User: The target is DUF1062 domain-containing protein.

Target sequence: MCNLLRVQWTITPRTAPQPWLACNGCGDLRAFQASDKIRLNANGRKLDAWLIYRCLICDKSWNRPIFERQNVCDISPPVLEALQCNDPQWIRAETFNLEALRRKSQRIDEFPDFDIEKRIRDEPTDWAAAEIDLTVPFPASIRLDRLLASELGLSRSMLQKLHDGGQIRAQSDLLRRRLRNGTRIVIECGDGLDRERFWKPAVRGL

Starting binder sequence: MTLGEFKALSKEEQKELRRESFIGFLDNTDEPLEELPDDTVIIYARIDEDGFIVFNSDSEDPIPDSVTLRLL

Predicted complex (target, then binder):
């Protein structure tokens, strides 16, 4: 059992969460969309930083705090560097900070759309099982069973059957949960199973 | 410096300006960056040796001691 095809899947949500807030422009509860832009206040030694959100209906802005009234020396160097660079990857990651949104809104819409990248990490000649390591850089509203069914070309009932029979293994009960960074899935290719049927979906997609 | 002049800088020159400063503009419009005029005035918020934030701009208008910027 030492001979595993090792693949990394990186799953990136496409749509950032949208909080519902009282909109001062509309006068009603509305969904707001991240603009992926930062507003900064600088005063003496103090910085404030906000993500700018926009009402989907009237485009009125809302400032979501990243931090407020911090001395420059108290801000971690990676955060300072990201702000100085206006780093789009850092900004995008911060738009997925659900804890920060939940402090301001009782309703947050999340979206299951994603991009996926697949890379081979190790491919021994005689592999008989595939190990898929998931990388999920931001919190995602995507269930593991739906990801696997979609990417492997299986019905959800067939996926469950293979899992119950031990041919697809994940940590207990994770199939029905949202994707978690570092999740590992093992797919057994035994006698009578065509490993070439599973290779292409595992490393390229259908 | 204007937005047009900033865009004309090499990537290395832009990287050097970003070192130890925040680059932005006064947020008095909600337009996308691509739609901003090239004569938009760019403001630099630099961190000095004592940790104070010092502003620099090519505009003749005074810059107050406290500034709100949209980062560039």
């Amino acid at each position: 059992m030492c001979n595993l095809l090792r693949v990394q899947w990186t799953i990136t949500p496409r749509t950032a969460p949208q909080p519902w807030l009282a909109c001062n422009g509309c006068g009603d509860l509305r969904a707001f969309q991240a603009s992926d832009k930062i507003r900064l206040n600088a005063n003496g030694r103090k910085l404030d930083a906000w993500l700018i959100y926009r009402c989907l209906i009237c485009d009125k802005s809302w400032n979501r705090p990243i931090f407020e009234r911090q001395n420059v020396c108290d801000i971690s160097p990676p955060v300072l560097e990201a702000l100085q660079c206006n780093d789009p990857q850092w900004i995008r990651a911060e738009t997925f900070n659900l804890e920060a949104l939940r402090r301001k809104s009782q309703r947050i819409d999340e979206f299951p759309d994603f991009d996926i990248e697949k890379r081979i990490r190790d491919e021994p000649t005689d592999w008989a099982a595939a190990e898929i390591d998931l990388t999920v850089p931001f919190p995602a509203s995507i269930r593991l069973d739906r990801l696997l069914a979609s990417e492997l070309g299986l019905s959800r009932s067939m996926l469950q059957k293979l899992h119950d029979g031990g041919q697809i293994r994940a940590q207990s009960d994770l199939l029905r949960r949202r994707l978690r960074n570092g999740t590992r899935i093992v797919i057994e290719c035994g006698d009578g199973l065509d490993r070439e049927r599973f290779w292409k979906p595992a490393v390229r997609g259908l | 410096m204007t937005l047009g002049e900033f865009k004309a800088l090499s990537k290395e020159e832009q990287k050097e300006l970003r070192r130890e400063s925040f680059i932005g503009f006064l947020d008095n419009t909600d337009e996308p960056l691509e739609e901003l005029p090239d004569d938009t005035v760019i403001i630099y918020a630099r961190i000095d040796e004592d940790g104070f934030i010092v502003f620099n701009s090519d505009s003749e208008d005074p810059i107050p001691d406290s500034v709100t910027l949209r980062l560039l």

All structures and changes in binding here come from prediction, not measurement. What do R18F and L71V do to the binder?

Expert: This mutant is a poorer predicted binder. Binder R18 hydrogen-bonds to the backbone of target Q84, whereas F18 can only rest against Q84, C85 and N86. On the binder's last strand, V71 keeps the backbone pairing with target I38 and touches I38 and L40, but no longer reaches L83. Either loss could matter.

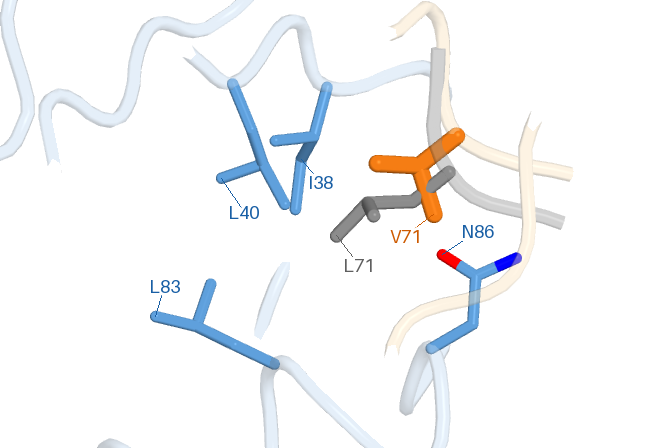
L71V beside target I38, L40, L83 and N86, with the old side chain gray, the new one orange and the target blue. The close-ups each come from a single predicted structure, whose polar contacts are dashed; a bond that most other predictions lack is treated as absent in the text.

User: What about E20A with L71F?

Expert: The predicted effect is strongly negative, and the mutant has no reliable bound structure. In the parent sequence, helix residue E20 only grazes target Q84, while L71 sits among hydrophobic I38, L40 and L83. A ring may be too bulky there, though the changes cannot be separated.

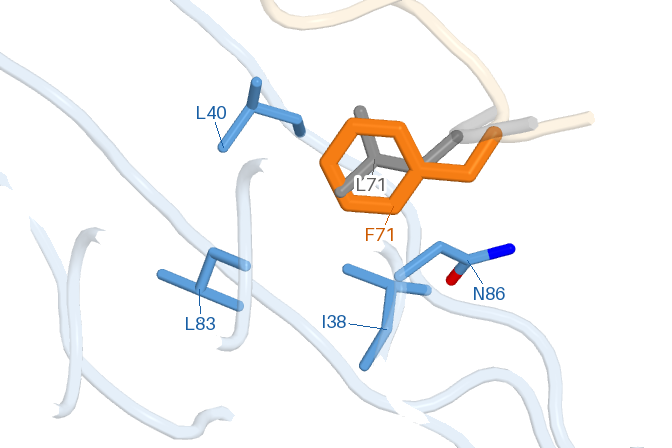
L71F with target I38, L40, L83 and N86.

User: And F55W with L71Y?

Expert: It is a much poorer predicted binder, with no dependable placement on the target. Binder F55, on the third strand, normally lies against target A42. Both changes add bulk, and Y71 also brings a hydroxyl to a nonpolar patch, so either might disturb the fit.

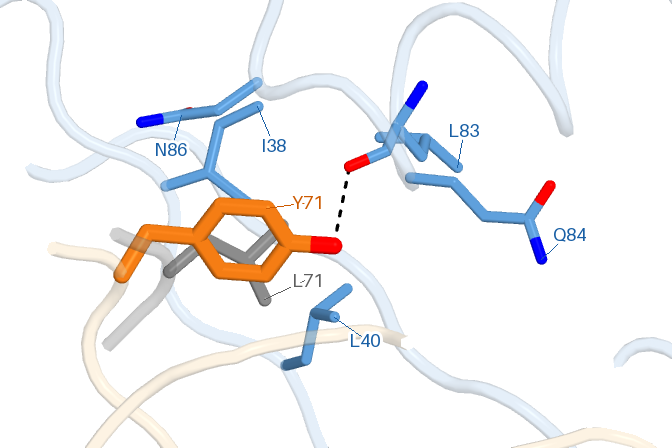
L71Y with target I38, L40, L83, Q84 and N86.

User: How does the mutant with F52K and L69S fare?

Expert: The predicted effect is large and negative, leaving the binding arrangement uncertain. Binder F52 lies against the target loop at G44 and R45, where lysine could be repelled by the arginine. Binder L69 pairs its backbone with target L40, and serine may support that strand less well.

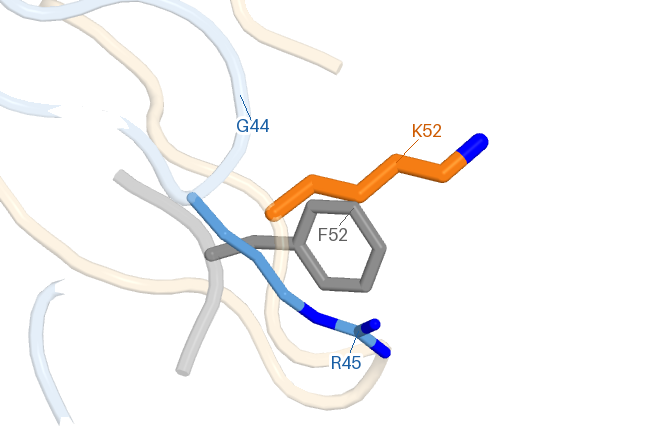
F52K laid onto the parent's pose, near target G44 and R45.

User: What happens with R18V and F52E?

Expert: This is a far poorer predicted binder, and its position on the target is unresolved. Valine cannot make R18's hydrogen bond to target Q84. Glutamate might seem a good partner for target R45, but it replaces the ring that covers G44 and R45. Which change costs more is unknown.

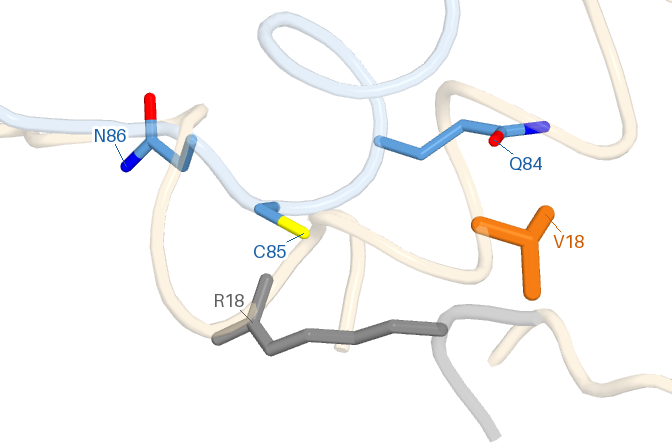
R18V laid onto the parent's pose, near target Q84, C85 and N86.

User: How about R18Q with L72N?

Expert: The predicted effect is sharply negative. The shorter Q18 only brushes target Q84 and C85, without arginine's hydrogen bond. At the binder's C-terminus, L72 hardly meets target N86, and N72 is similarly loose near K37 and N86. Neighboring L71 also loses target L83, so weaker anchoring of both helix and strand is plausible.

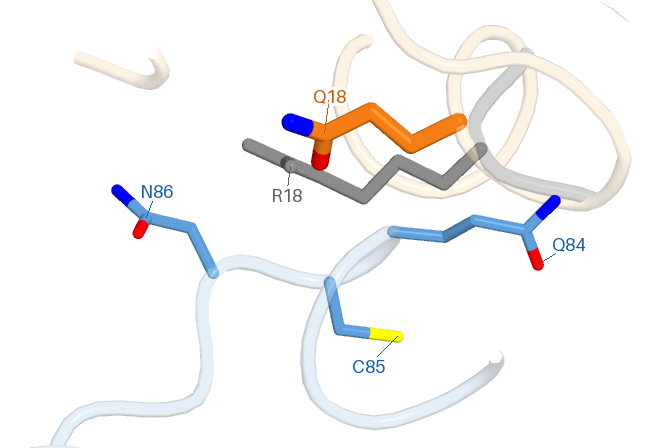
R18Q with target Q84, C85 and N86.

User: What do F22T and R70I do?

Expert: The predicted effect is about neutral. Binder F22, on the first strand, touches target L40, L47, L80, L83 and Q84, while T22 keeps only Q84. Binder R70 lies against target K37 and I52, near positively charged R54, whereas uncharged I70 leans on R39. Relief of repulsion may offset the lost packing, as may new contacts from binder L71 and L72 to target N86. The parent sequence stays.

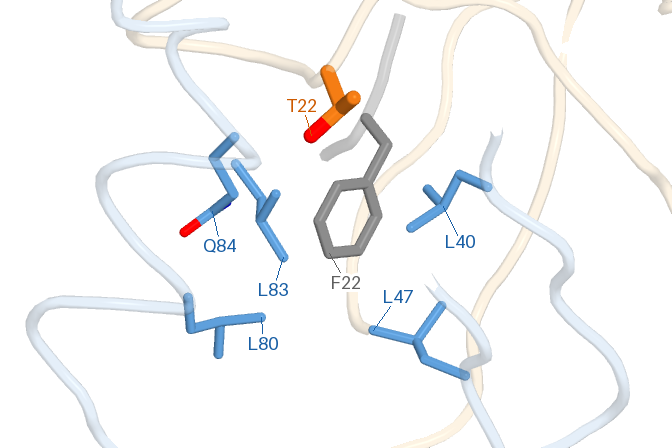
F22T with target L40, L47, L80, L83 and Q84.

User: And R70F together with L72D?

Expert: That mutant is a much poorer predicted binder. F70 gives up the contacts with target K37 and I52 and finds no lasting replacement, while D72, like leucine, only skims target N86. Removing the charge at 70 is not enough in this pairing, and the contacts do not fully explain so large a drop.

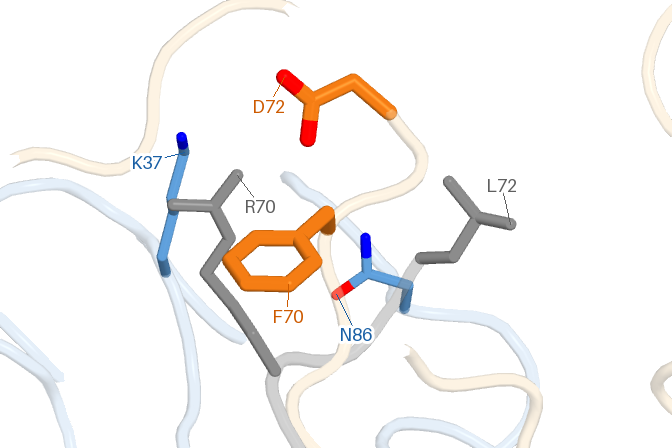
R70F and L72D near target K37 and N86, with the old binder laid onto the new pose.

User: What is the effect of V67H and L71W?

Expert: The predicted effect is strongly negative, with no trustworthy complex. Binder V67 makes backbone hydrogen bonds to target N41 and A42, so both changes fall on the strand that pairs with the target. Every aromatic tried at 71 accompanies a large loss, which suggests limited room, although each comes with another change.

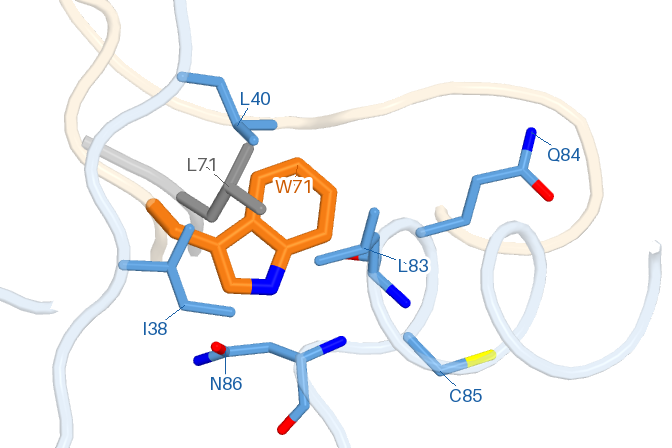
L71W with target I38, L40, L83, Q84, C85 and N86.

User: What about R18L and L69K?

Expert: This is a far poorer predicted binder, and no convincing bound arrangement emerges. L18 cannot donate a side-chain hydrogen bond to target Q84, and K69 would put a charge beside hydrophobic target L40. Either could be responsible.

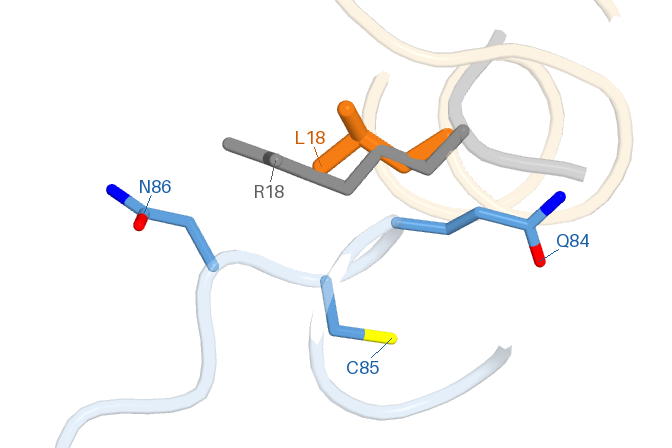
R18L laid onto the parent's pose, near target Q84, C85 and N86.

User: How do D50E and L69F turn out?

Expert: The mutant is a better predicted binder. F69 keeps the backbone pairing with target L40 and adds side-chain packing against it. In a binder loop, E50 makes the same backbone hydrogen bond to target R45 as D50. The added hydrophobic contact is the likelier cause, even though binder I53 loses its packing on target G44 and R45. Both changes enter the parent sequence.

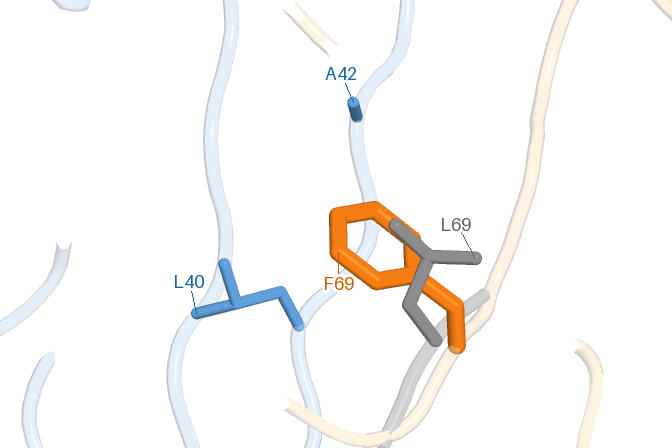
L69F with target L40 and A42.

User: From there, what do L33T and F69Y do?

Expert: The predicted effect is negative. Binder loop residue L33 rests against target K37, a contact T33 does not hold. Y69 pairs and packs with target L40 just as F69 does. The lost loop contact may be the cost, or the hydroxyl may suit its nonpolar surroundings poorly.

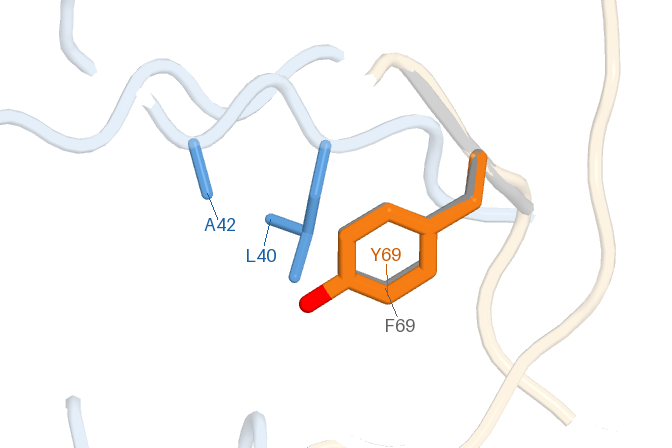
F69Y with target L40 and A42.

User: And E50D with L72Y?

Expert: The predicted effect is roughly nil, so the parent sequence keeps E50 and L72. Either acid at 50 bonds to target R45 through its backbone. Y72 loses the backbone hydrogen bond that L72 now makes to target N86, and binder L71 trades target L40 for N86. This hints that F69 drives the earlier gain, though Y72 prevents a clean comparison.

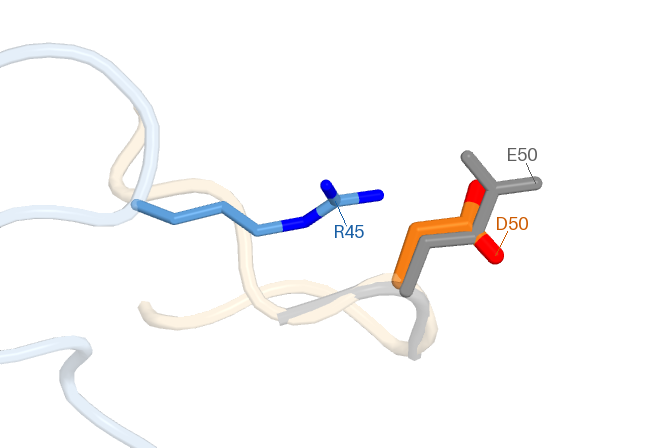
E50D beside target R45.

User: What happens with F22L and R70Q?

Expert: The result is a better predicted binder. L22 still touches target L40, L47, L83 and Q84, although both it and binder I47 lose L80. Q70 retains the contact with target I52 while removing a positive charge that, in the parent sequence, sits near target R39 and R54. Less repulsion with most packing preserved is a reasonable explanation, but neither change is isolated. Both are carried forward.

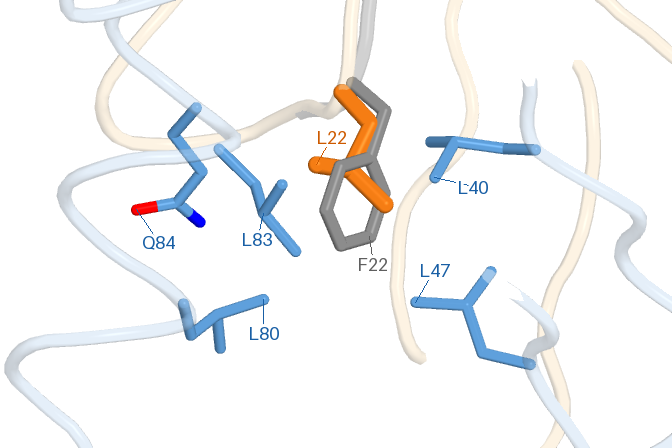
F22L with target L40, L47, L80, L83 and Q84.

User: What about S21N and F52Y?

Expert: The predicted effect is essentially neutral, and the parent sequence is unchanged. Binder loop residue 21 has only a glancing contact with target Q84, as either serine or asparagine. Y52 covers target G44 and R45 as F52 does, suggesting that the ring matters more than the hydroxyl.

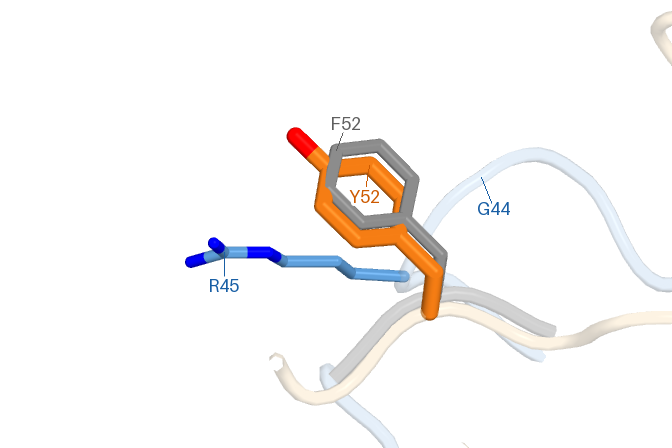
F52Y with target G44 and R45.

User: Which design is best overall, and what does this target want from a binder?

Expert: The best predicted binder carries F22L, D50E, L69F and R70Q, and its modelled interface is confident.

Final sequence: MTLGEFKALSKEEQKELRRESLIGFLDNTDEPLEELPDDTVIIYARIDEEGFIVFNSDSEDPIPDSVTFQLL

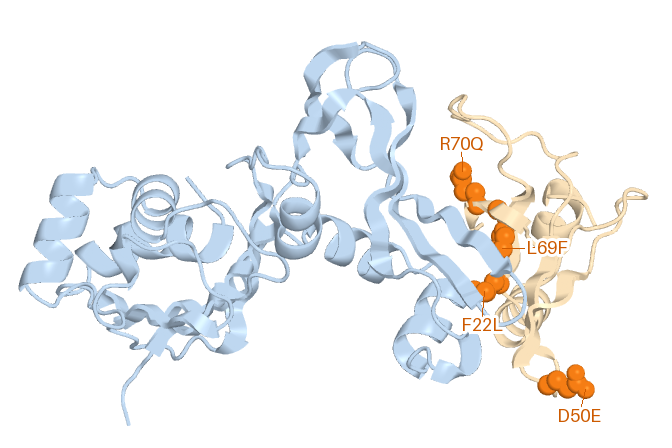
The final complex, with the target pale blue, the binder pale orange and side chains that differ from the start as orange spheres.

The predictions favor a binder strand, V67 to L71, paired through its backbone with target I38, L40 and A42. On it they favor phenylalanine at 69 against target L40, leucine at 71 against I38 and L83, and uncharged glutamine at 70 near the target's arginines.

Around that strand, they favor binder R18 bonding to the backbone of target Q84, leucine at 22 on the hydrophobic patch of L40, L47 and L83, and phenylalanine or tyrosine at 52 over G44 and R45. Binder I53 and F55 add packing on target A42, while D27 and D30 form salt bridges with target R39 and K60, though I53 and these acids are never varied.

Since every mutant combines changes, the cautions are inferences. The predictions argue against aromatics or valine at binder position 71, serine or lysine at 69, a charge at 52, asparagine or aspartate at 72, and replacing R18.